# A minibinder for a transglycosylase SLT domain protein

The target is a transglycosylase SLT domain-containing protein from Streptosporangiales. The site considered here combines a charged patch, where an arginine and a glutamate are neighbors on a helix, with loops that offer aromatic, aliphatic and polar side chains.

Target sequence: MPMLRRTNVLLLSATLMTAGGATAAQAQSSRTGATSAGSTTTTAAKAVKRAGKNKAIAKSMVTKRGWTVAQFRCLAKLWTRESGWNHRAANGSSGAYGIPQALPGHKMATKGRDWRTNPRTQIAWGLSYIKQRYGTPCRAWGHFQSHHWY

Starting binder, a helical design of 80 residues: EAEAFRRRSREEKEEVLRELRRDRGYYREGKGEGAFYRELMERFGLSPEEISELARRVKRNRRPGQSRAAVLEDYVRSIL

Co-folded model of the target and the binder:
Amino acid sequence: MPMLRRTNVLLLSATLMTAGGATAAQAQSSRTGATSAGSTTTTAAKAVKRAGKNKAIAKSMVTKRGWTVAQFRCLAKLWTRESGWNHRAANGSSGAYGIPQALPGHKMATKGRDWRTNPRTQIAWGLSYIKQRYGTPCRAWGHFQSHHWY
Amino acid sequence: EAEAFRRRSREEKEEVLRELRRDRGYYREGKGEGAFYRELMERFGLSPEEISELARRVKRNRRPGQSRAAVLEDYVRSIL
Repeated sequence: MPMLRRTNVLLLSATLMTAGGATAAQAQSSRTGATSAGSTTTTAAKAVKRAGKNKAIAKSMVTKRGWTVAQFRCLAKLWTRESGWNHRAANGSSGAYGIPQALPGHKMATKGRDWRTNPRTQIAWGLSYIKQRYGTPCRAWGHFQSHHWY
Repeated sequence: EAEAFRRRSREEKEEVLRELRRDRGYYREGKGEGAFYRELMERFGLSPEEISELARRVKRNRRPGQSRAAVLEDYVRSIL
């Protein structure tokens, strides 16, 4: 029984998932903290520095789009909740990926072939998604606060 | 006010419950809260109102250390 459910609702990003494309499920260990015993502070420090670099990239891109610093602050809160600003964050086996947790992650390929590793590509995709669906980062954050998803 | 998922038929709720139990390793703790709910919405064809109801129930009832999937299983079971 083929149950293809068309989701032509208000959301533009309804997606078909292919069964064969399972991503590795490594969410808690994806920070690579398991290289040596007792190195959690070093791993945590690297994650904080990487998040800071990614936030700086996003702030520049937000202001170039004509959004205010207040809009960036909303974006920062939103993507902290989604990925902790880790451009390699994976959520489950099926494909929510990267800083914006795009679902499936390969949608970000429309912004560049390097979407798995390049935070600029991911941020560009995520900002376009937010503009299209919510208009502004603060509206997306408001939706997340009320509904716990965006 | 939003109890849209609760009003689904018993059969539809049982399907959701069965899939949550079958695929327990699919869902992760930690970051990605919104992605968890967006995945459920797509998988089960839930409306925004339905998934928002489920998300609020999970947030209200989740204790430290519990997975979101486990809390959701318990809620869905309780409203069959």

All structures and outcomes here are computed, not measured, with each effect reflecting how a predicted interface is rated. Each candidate carries one or more swaps and is compared with the working design, the best binder up to that point.

In the starting model, the binder's loop residue G32 and the beginning of its helix 3 meet the target's R81 and E82. The rest of helix 3 runs past the target's Q101 and L103 and joins helix 4 in covering the target's H148 and W149.

## The start of helix 3 and the charged patch

The first candidate swaps E to Q at position 33, and the modelled interaction gets weaker. The binder's E33 forms a salt bridge with target R81 and rests against target F144. With glutamine, the binder cannot be placed reliably. The amide has nearly the shape of the carboxylate, so the missing negative charge is the likely cause.

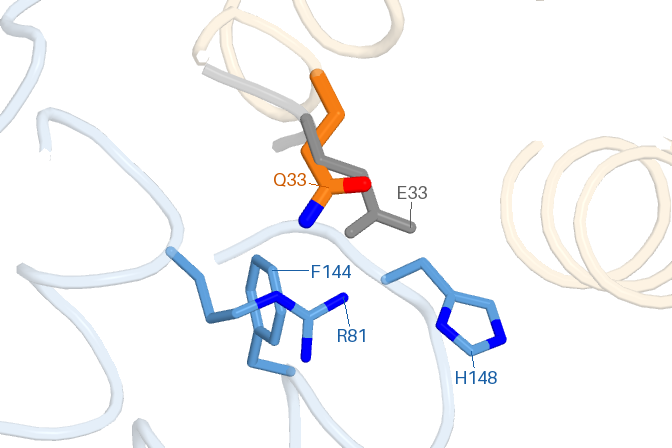
The swap E to Q at position 33 is laid onto the earlier pose, with the old side chain gray, the new one orange and target R81, F144 and H148 blue. In every panel, a dashed line is a polar contact in that particular model; a bond that most other predictions lack is treated as absent in the text.

Changing G to Y at position 32, in the loop before helix 3, weakens the modelled interaction. The glycine makes a backbone-to-backbone hydrogen bond with target E82, whereas the tyrosine variant has no well-defined position on the target. Such a close approach of main chains probably leaves little room for a side chain.

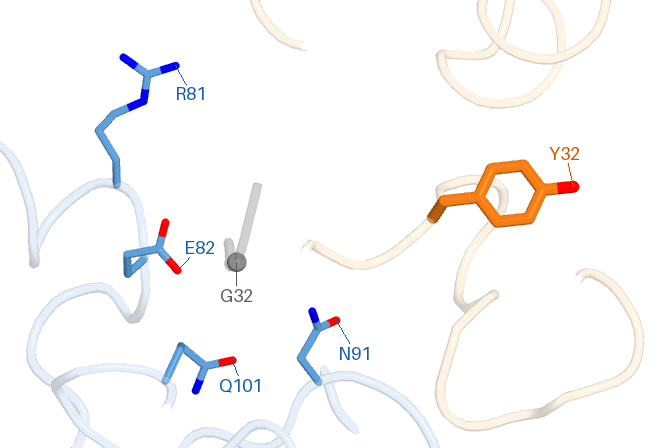
G to Y at position 32 is overlaid on the earlier pose beside target R81, E82, N91 and Q101.

Two swaps in helix 3, E to D at position 33 and R to G at position 38, give a weaker modelled interaction. The binder's R38 pairs with target E82, hydrogen bonds to the backbone of target Q101 and lies against target W149 and Y150. Glycine removes that whole side chain, while aspartate shortens the reach toward target R81. Either could explain why the docking becomes uncertain.

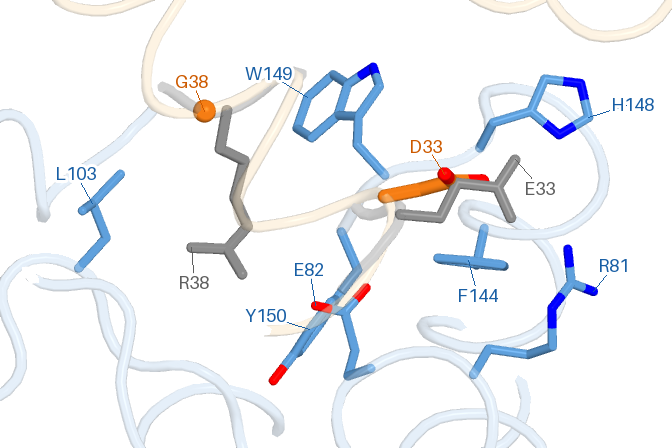
R to G at position 38 and E to D at position 33 appear on the earlier pose with target R81, E82, W149 and Y150.

With A to I at position 35, the modelled interaction weakens. The binder's A35 hydrogen bonds through its backbone to target E82 and fits against target Q101. The variant settles into no clear arrangement, perhaps because a branched side chain holds the first turn of the helix away from the carboxylate.

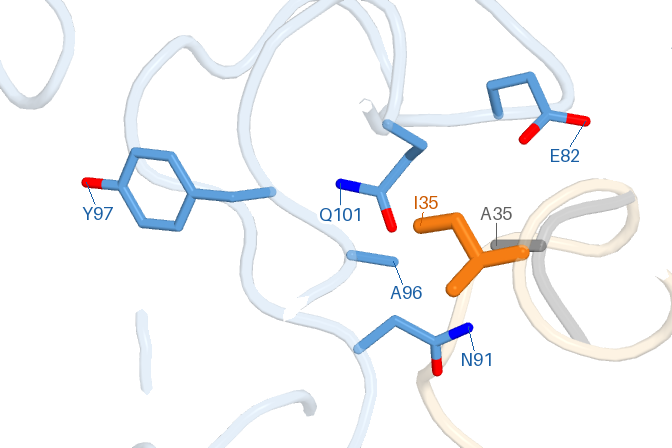
A to I at position 35 is set on the earlier pose among target E82, A96, Y97 and Q101.

## Helices 3 and 4 and the adjoining loop

The next candidate has Y to T at position 37, and its modelled interaction is weaker. From helix 3, the binder's Y37 presses against the rings of target H148 and W149. Threonine offers much less surface and is less suited to a helix, and both may contribute to the loss of a dependable pose.

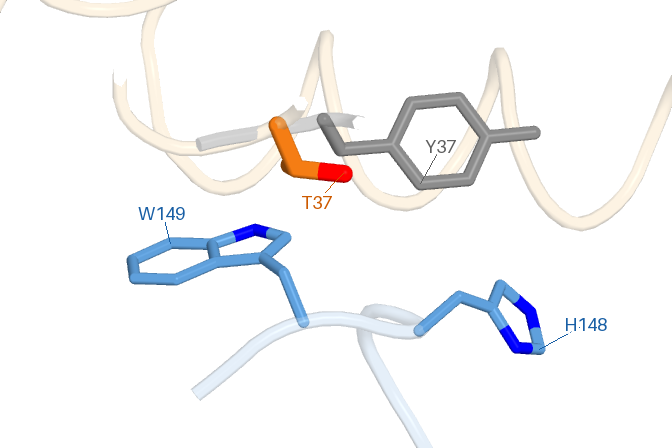
Y to T at position 37 is laid onto the earlier pose next to target H148 and W149.

Combining K to Y at position 31 with M to A at position 41 makes the modelled interaction weaker. The binder's loop residue K31 only grazes target N91, while M41 in helix 3 leans on target W149. The variant's placement is doubtful. Reduced cover for the tryptophan is a plausible reason, but the new tyrosine cannot be excluded.

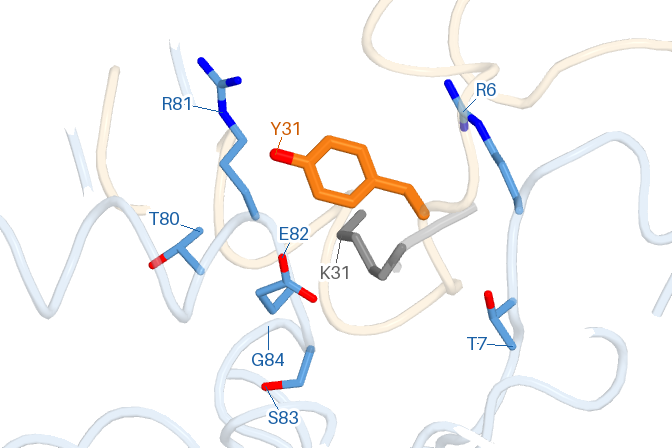
K to Y at position 31 is shown with target T80 through G84.

The modelled interaction also weakens when G to Y at position 32 accompanies E to Q at position 33. These positions supply the backbone bond to target E82 and the salt bridge to target R81. Each swap alone leaves the pose unresolved, and neither compensates for the other.

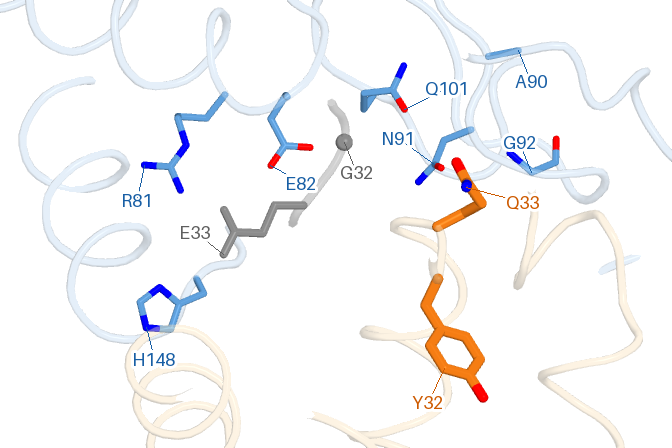
E to Q at position 33 and G to Y at position 32 are overlaid on the earlier pose near target R81, E82 and H148.

R to M at position 8, together with E to Q at position 33, yields a weaker modelled interaction. The binder's R8 sits in a loop with no lasting target contact. No trustworthy complex emerges, which suggests that changing it does not make up for the charge lost opposite target R81.

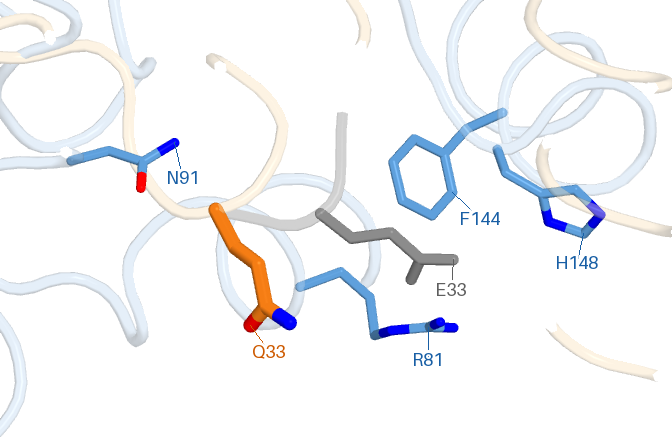
E to Q at position 33 appears on the earlier pose with target R81, N91, F144 and H148.

A candidate with R to T at position 28 and E to Q at position 33 likewise weakens the modelled interaction. The binder's R28, in helix 2, just brushes target N91 and G92. The orientation is again uncertain, and since the glutamine does this by itself, little can be inferred about the threonine.

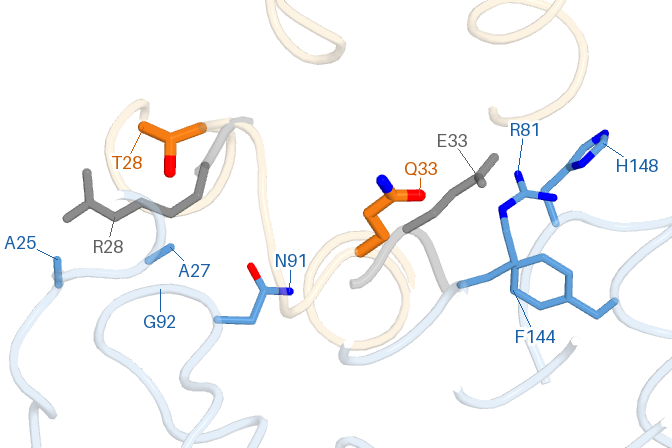
E to Q at position 33 and R to T at position 28 are set on the earlier pose with target R81, N91, G92 and F144.

After the swap E to D at position 42, the modelled interaction is weaker. The binder's E42, farther along helix 3, lies against target L103. Aspartate keeps the charge, yet the binder no longer finds a definite seat. The missing methylene group may matter for contact with the leucine, or aspartate may destabilize the helix.

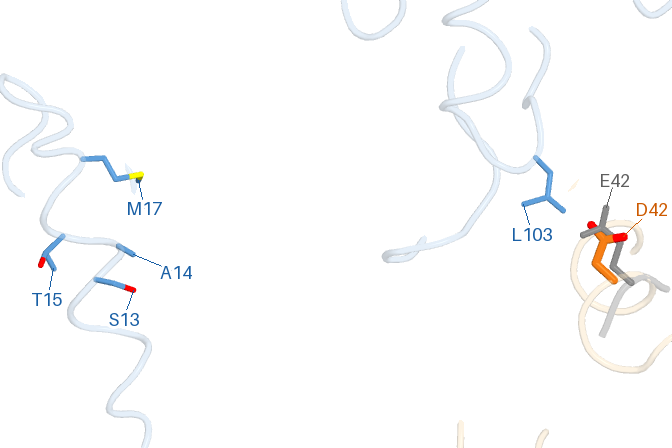
E to D at position 42 is shown with target S13, A14, T15, M17 and L103.

Pairing R to S at position 28 with E to L at position 33 leaves the modelled interaction weaker. The binder's R28 has only glancing contact with target N91 and G92, whereas E33 is paired with target R81, a role leucine cannot fill. The unreliable docking fits a need for glutamate here, although the swaps are not separated.

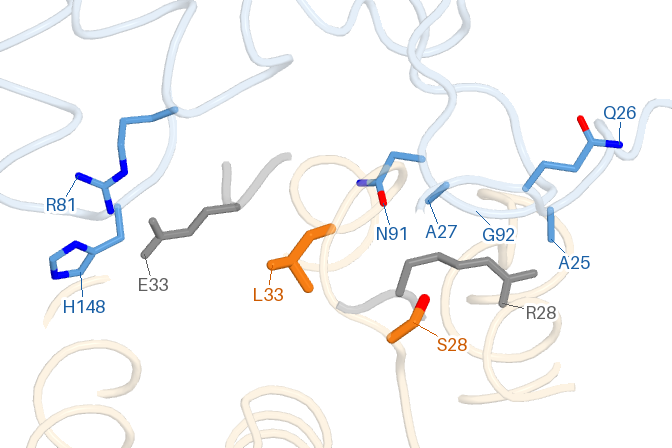
E to L at position 33 and R to S at position 28 are laid onto the earlier pose beside target R81, N91, G92 and H148.

In helix 4, I to Y at position 51 weakens the modelled interaction. The binder's I51 helps Y37, R38, M41 and P48 surround target W149. With tyrosine the complex is poorly defined, possibly because the larger side chain crowds the space the tryptophan occupies.

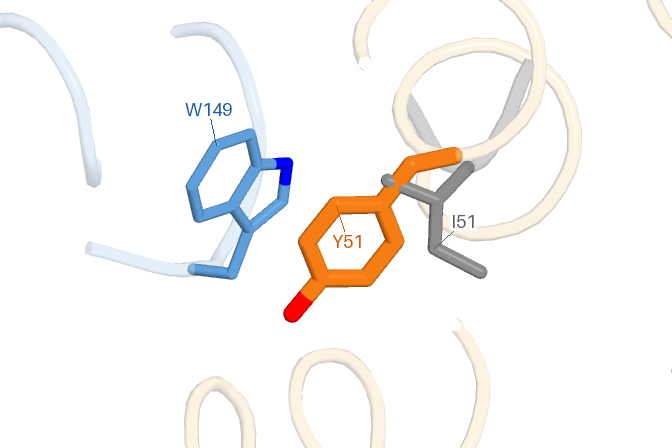
I to Y at position 51 is overlaid on the earlier pose with target W149.

Swapping G to S at position 32 and A to Q at position 35 produces a weaker modelled interaction. Both original residues are small and bond to target E82 through their backbones, and the variant cannot be positioned with any certainty. Polar replacements thus echo the earlier tyrosine and isoleucine, pointing to size as a likely constraint. The starting binder remains the working design.

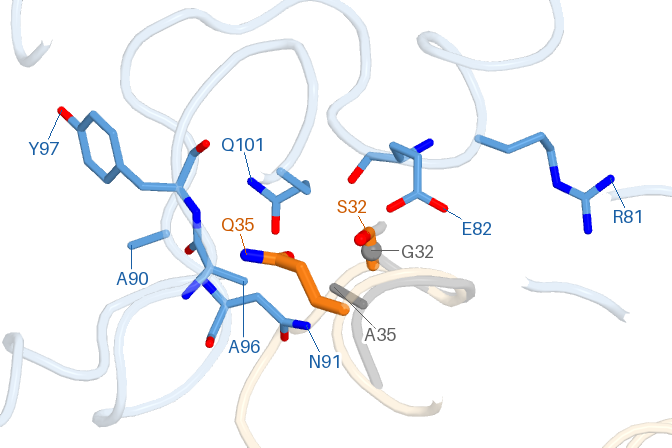
A to Q at position 35 and G to S at position 32 appear on the earlier pose among target R81, E82, Y97 and Q101.

## The flanks of the charged patch

With K to L at position 31 and E to M at position 39, the modelled interaction gets much stronger. Where the binder's K31 skimmed target N91, L31 rests against target S83. In helix 3, E39 lay against target L103, and M39 instead meets target S94.

The whole binder shifts. Its E19 gains a hydrogen bond to target S93, its R43 bonds to that serine's backbone, and its D23 comes against target N91. In exchange, E33 leaves target F144, and the binder's Y37 and P48 leave target W149. Replacing charged side chains with nonpolar ones may let the binder settle closer to the target's N91 to S94 loop, though neither swap can be credited alone. Both enter the working design.

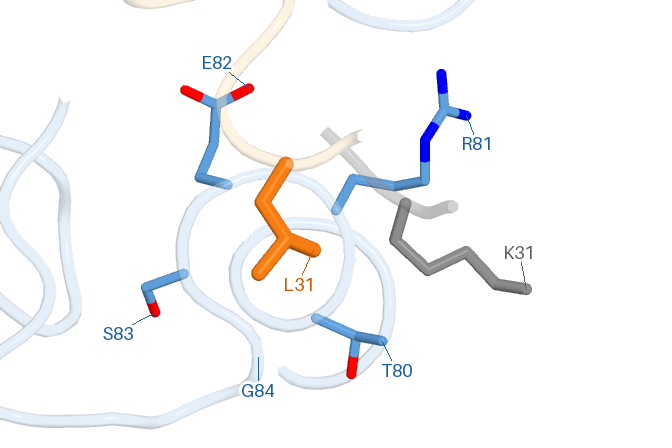
K to L at position 31 is shown with the old binder laid onto the new pose, beside target T80 through G84.

Next comes E to N at position 29, in helix 2, and the modelled interaction gets stronger. The binder's E29 makes only marginal contact with target N8, and N29 has no consistent partner on the target. The contacts do not explain the gain. The swap is carried forward in the working design.

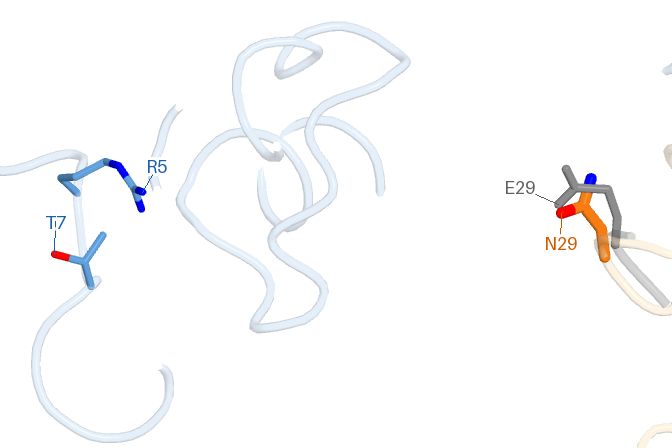
E to N at position 29 is shown with target R5 and T7.

D to N at position 23 and R to M at position 24 together make the modelled interaction much weaker. In the working design, the binder's loop residue D23 lies against target N91 and hydrogen bonds to it, while R24 in helix 2 grazes target G92. N23 bonds to target S93 instead, and M24 makes no lasting contact.

As the pose moves, the binder's Y26 meets target A90 and N91, and Y27 hydrogen bonds to that asparagine. However, the binder's E33 loses the hydrogen bond and close contact it has with target H148 in the working design. The gains at the edge apparently do not repay these losses, and the swaps are not kept.

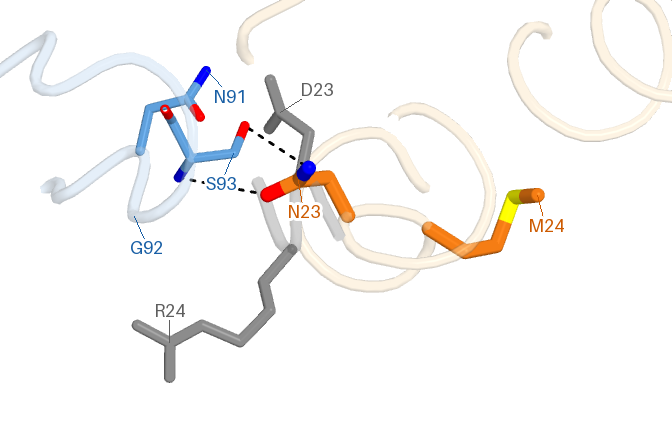
D to N at position 23 and R to M at position 24 are shown with target N91, G92 and S93.

A candidate carrying G to Y at position 30 and R to Q at position 68 has a far weaker modelled interaction. The binder's loop residue G30 lightly touches target R81, and R68 in helix 5 places a positive charge near that same arginine. Glutamine should ease the repulsion, yet no convincing pose is found. Tyrosine may crowd the site or distort the loop, or R68 may have a structural role.

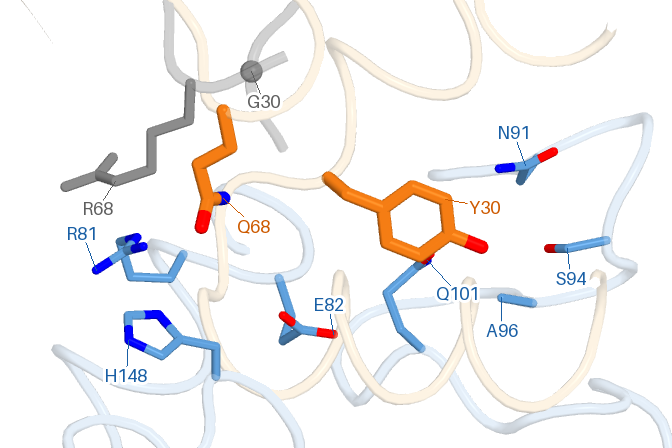
G to Y at position 30 and R to Q at position 68 are overlaid on the earlier pose with target R81, E82, N91 and H148.

## The far end of helix 3

The modelled interaction becomes much weaker with M to A at position 41 and R to P at position 68. The binder's M41 sits against target W149, which alanine scarcely reaches. Proline removes the like charge near target R81 but may disrupt helix 5.

The binder moves, gaining contacts from D23, Y26 and Y27 to target S93, G92 and N91, respectively. Its D23 no longer rests against target N91, and its E33 loses both the salt bridge to target R81 and the hydrogen bond to target H148. Either swap could drive this rearrangement, and neither is retained.

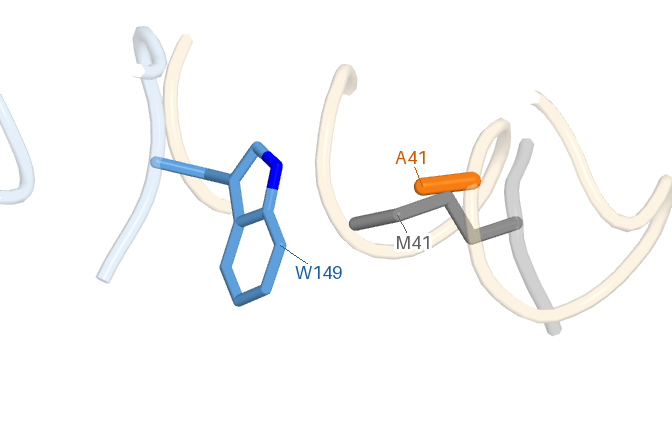
M to A at position 41 is shown beside target W149.

Changing R to M at position 43 weakens the modelled interaction greatly. The binder's R43 donates a hydrogen bond to the backbone of target S93. Methionine is also long and flexible, but its side chain has no donor, and the binder's placement becomes uncertain. This single swap suggests that the arginine helps secure the shifted pose.

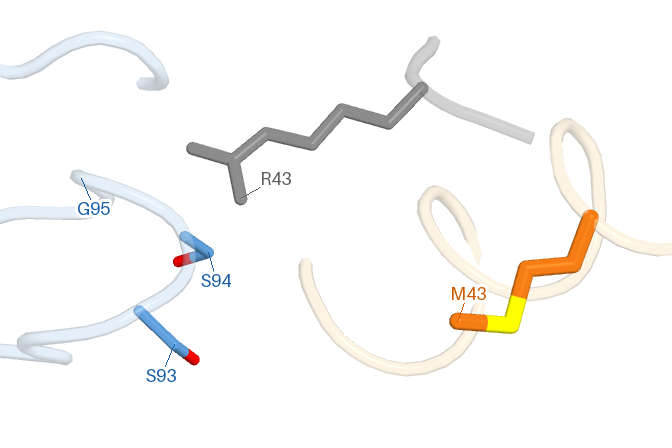
R to M at position 43 is laid onto the earlier pose with target S93, S94 and G95.

## The interface as a whole

The best design carries E to N at position 29, K to L at position 31 and E to M at position 39. Its modelled interaction is much stronger than that of the starting binder, and its interface is predicted with confidence.

Final binder sequence: EAEAFRRRSREEKEEVLRELRRDRGYYRNGLGEGAFYRMLMERFGLSPEEISELARRVKRNRRPGQSRAAVLEDYVRSIL

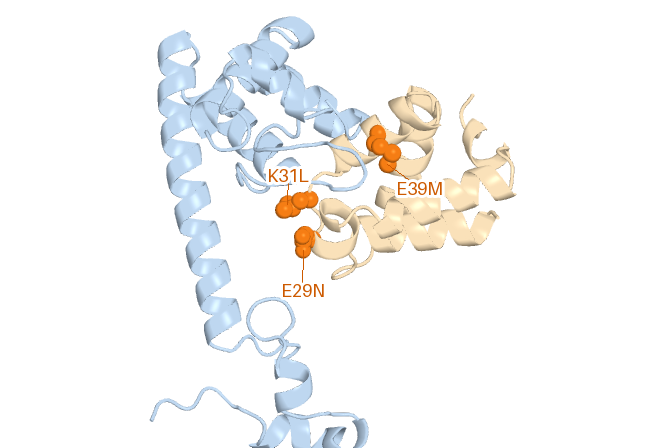
The whole final complex shows the target in pale blue and the binder in pale orange, with the side chains that differ from the start as orange spheres.

The predictions favor a binder that meets the target's R81 and E82 with both backbone and complementary charge. Small residues at binder positions 32, 34 and 35 let the main chain hydrogen bond to target E82. Arginine at position 38 pairs with the same carboxylate, while glutamate at position 33 pairs with target R81 and bonds to target H148.

On one flank, the models favor substantial nonpolar contact, with the binder's Y37 and A55 against target H148, and its M41 and R38 against target W149. On the other, they favor hydrogen bonds from the binder's D23 and R43 to target N91 and S93, with M39 against target S94. That methionine is favored jointly with leucine at position 31, and asparagine at position 29 helps for reasons the contacts leave open.

The predictions argue against neutralizing binder position 33, enlarging positions 32, 35 or 51, shortening positions 37 or 42, and removing the donor at position 43. Shortening positions 38 or 41 also looks unfavorable, though it is seen only in paired swaps. Extra contacts at the rim are not favored when they come with the loss of E33's hold on the target.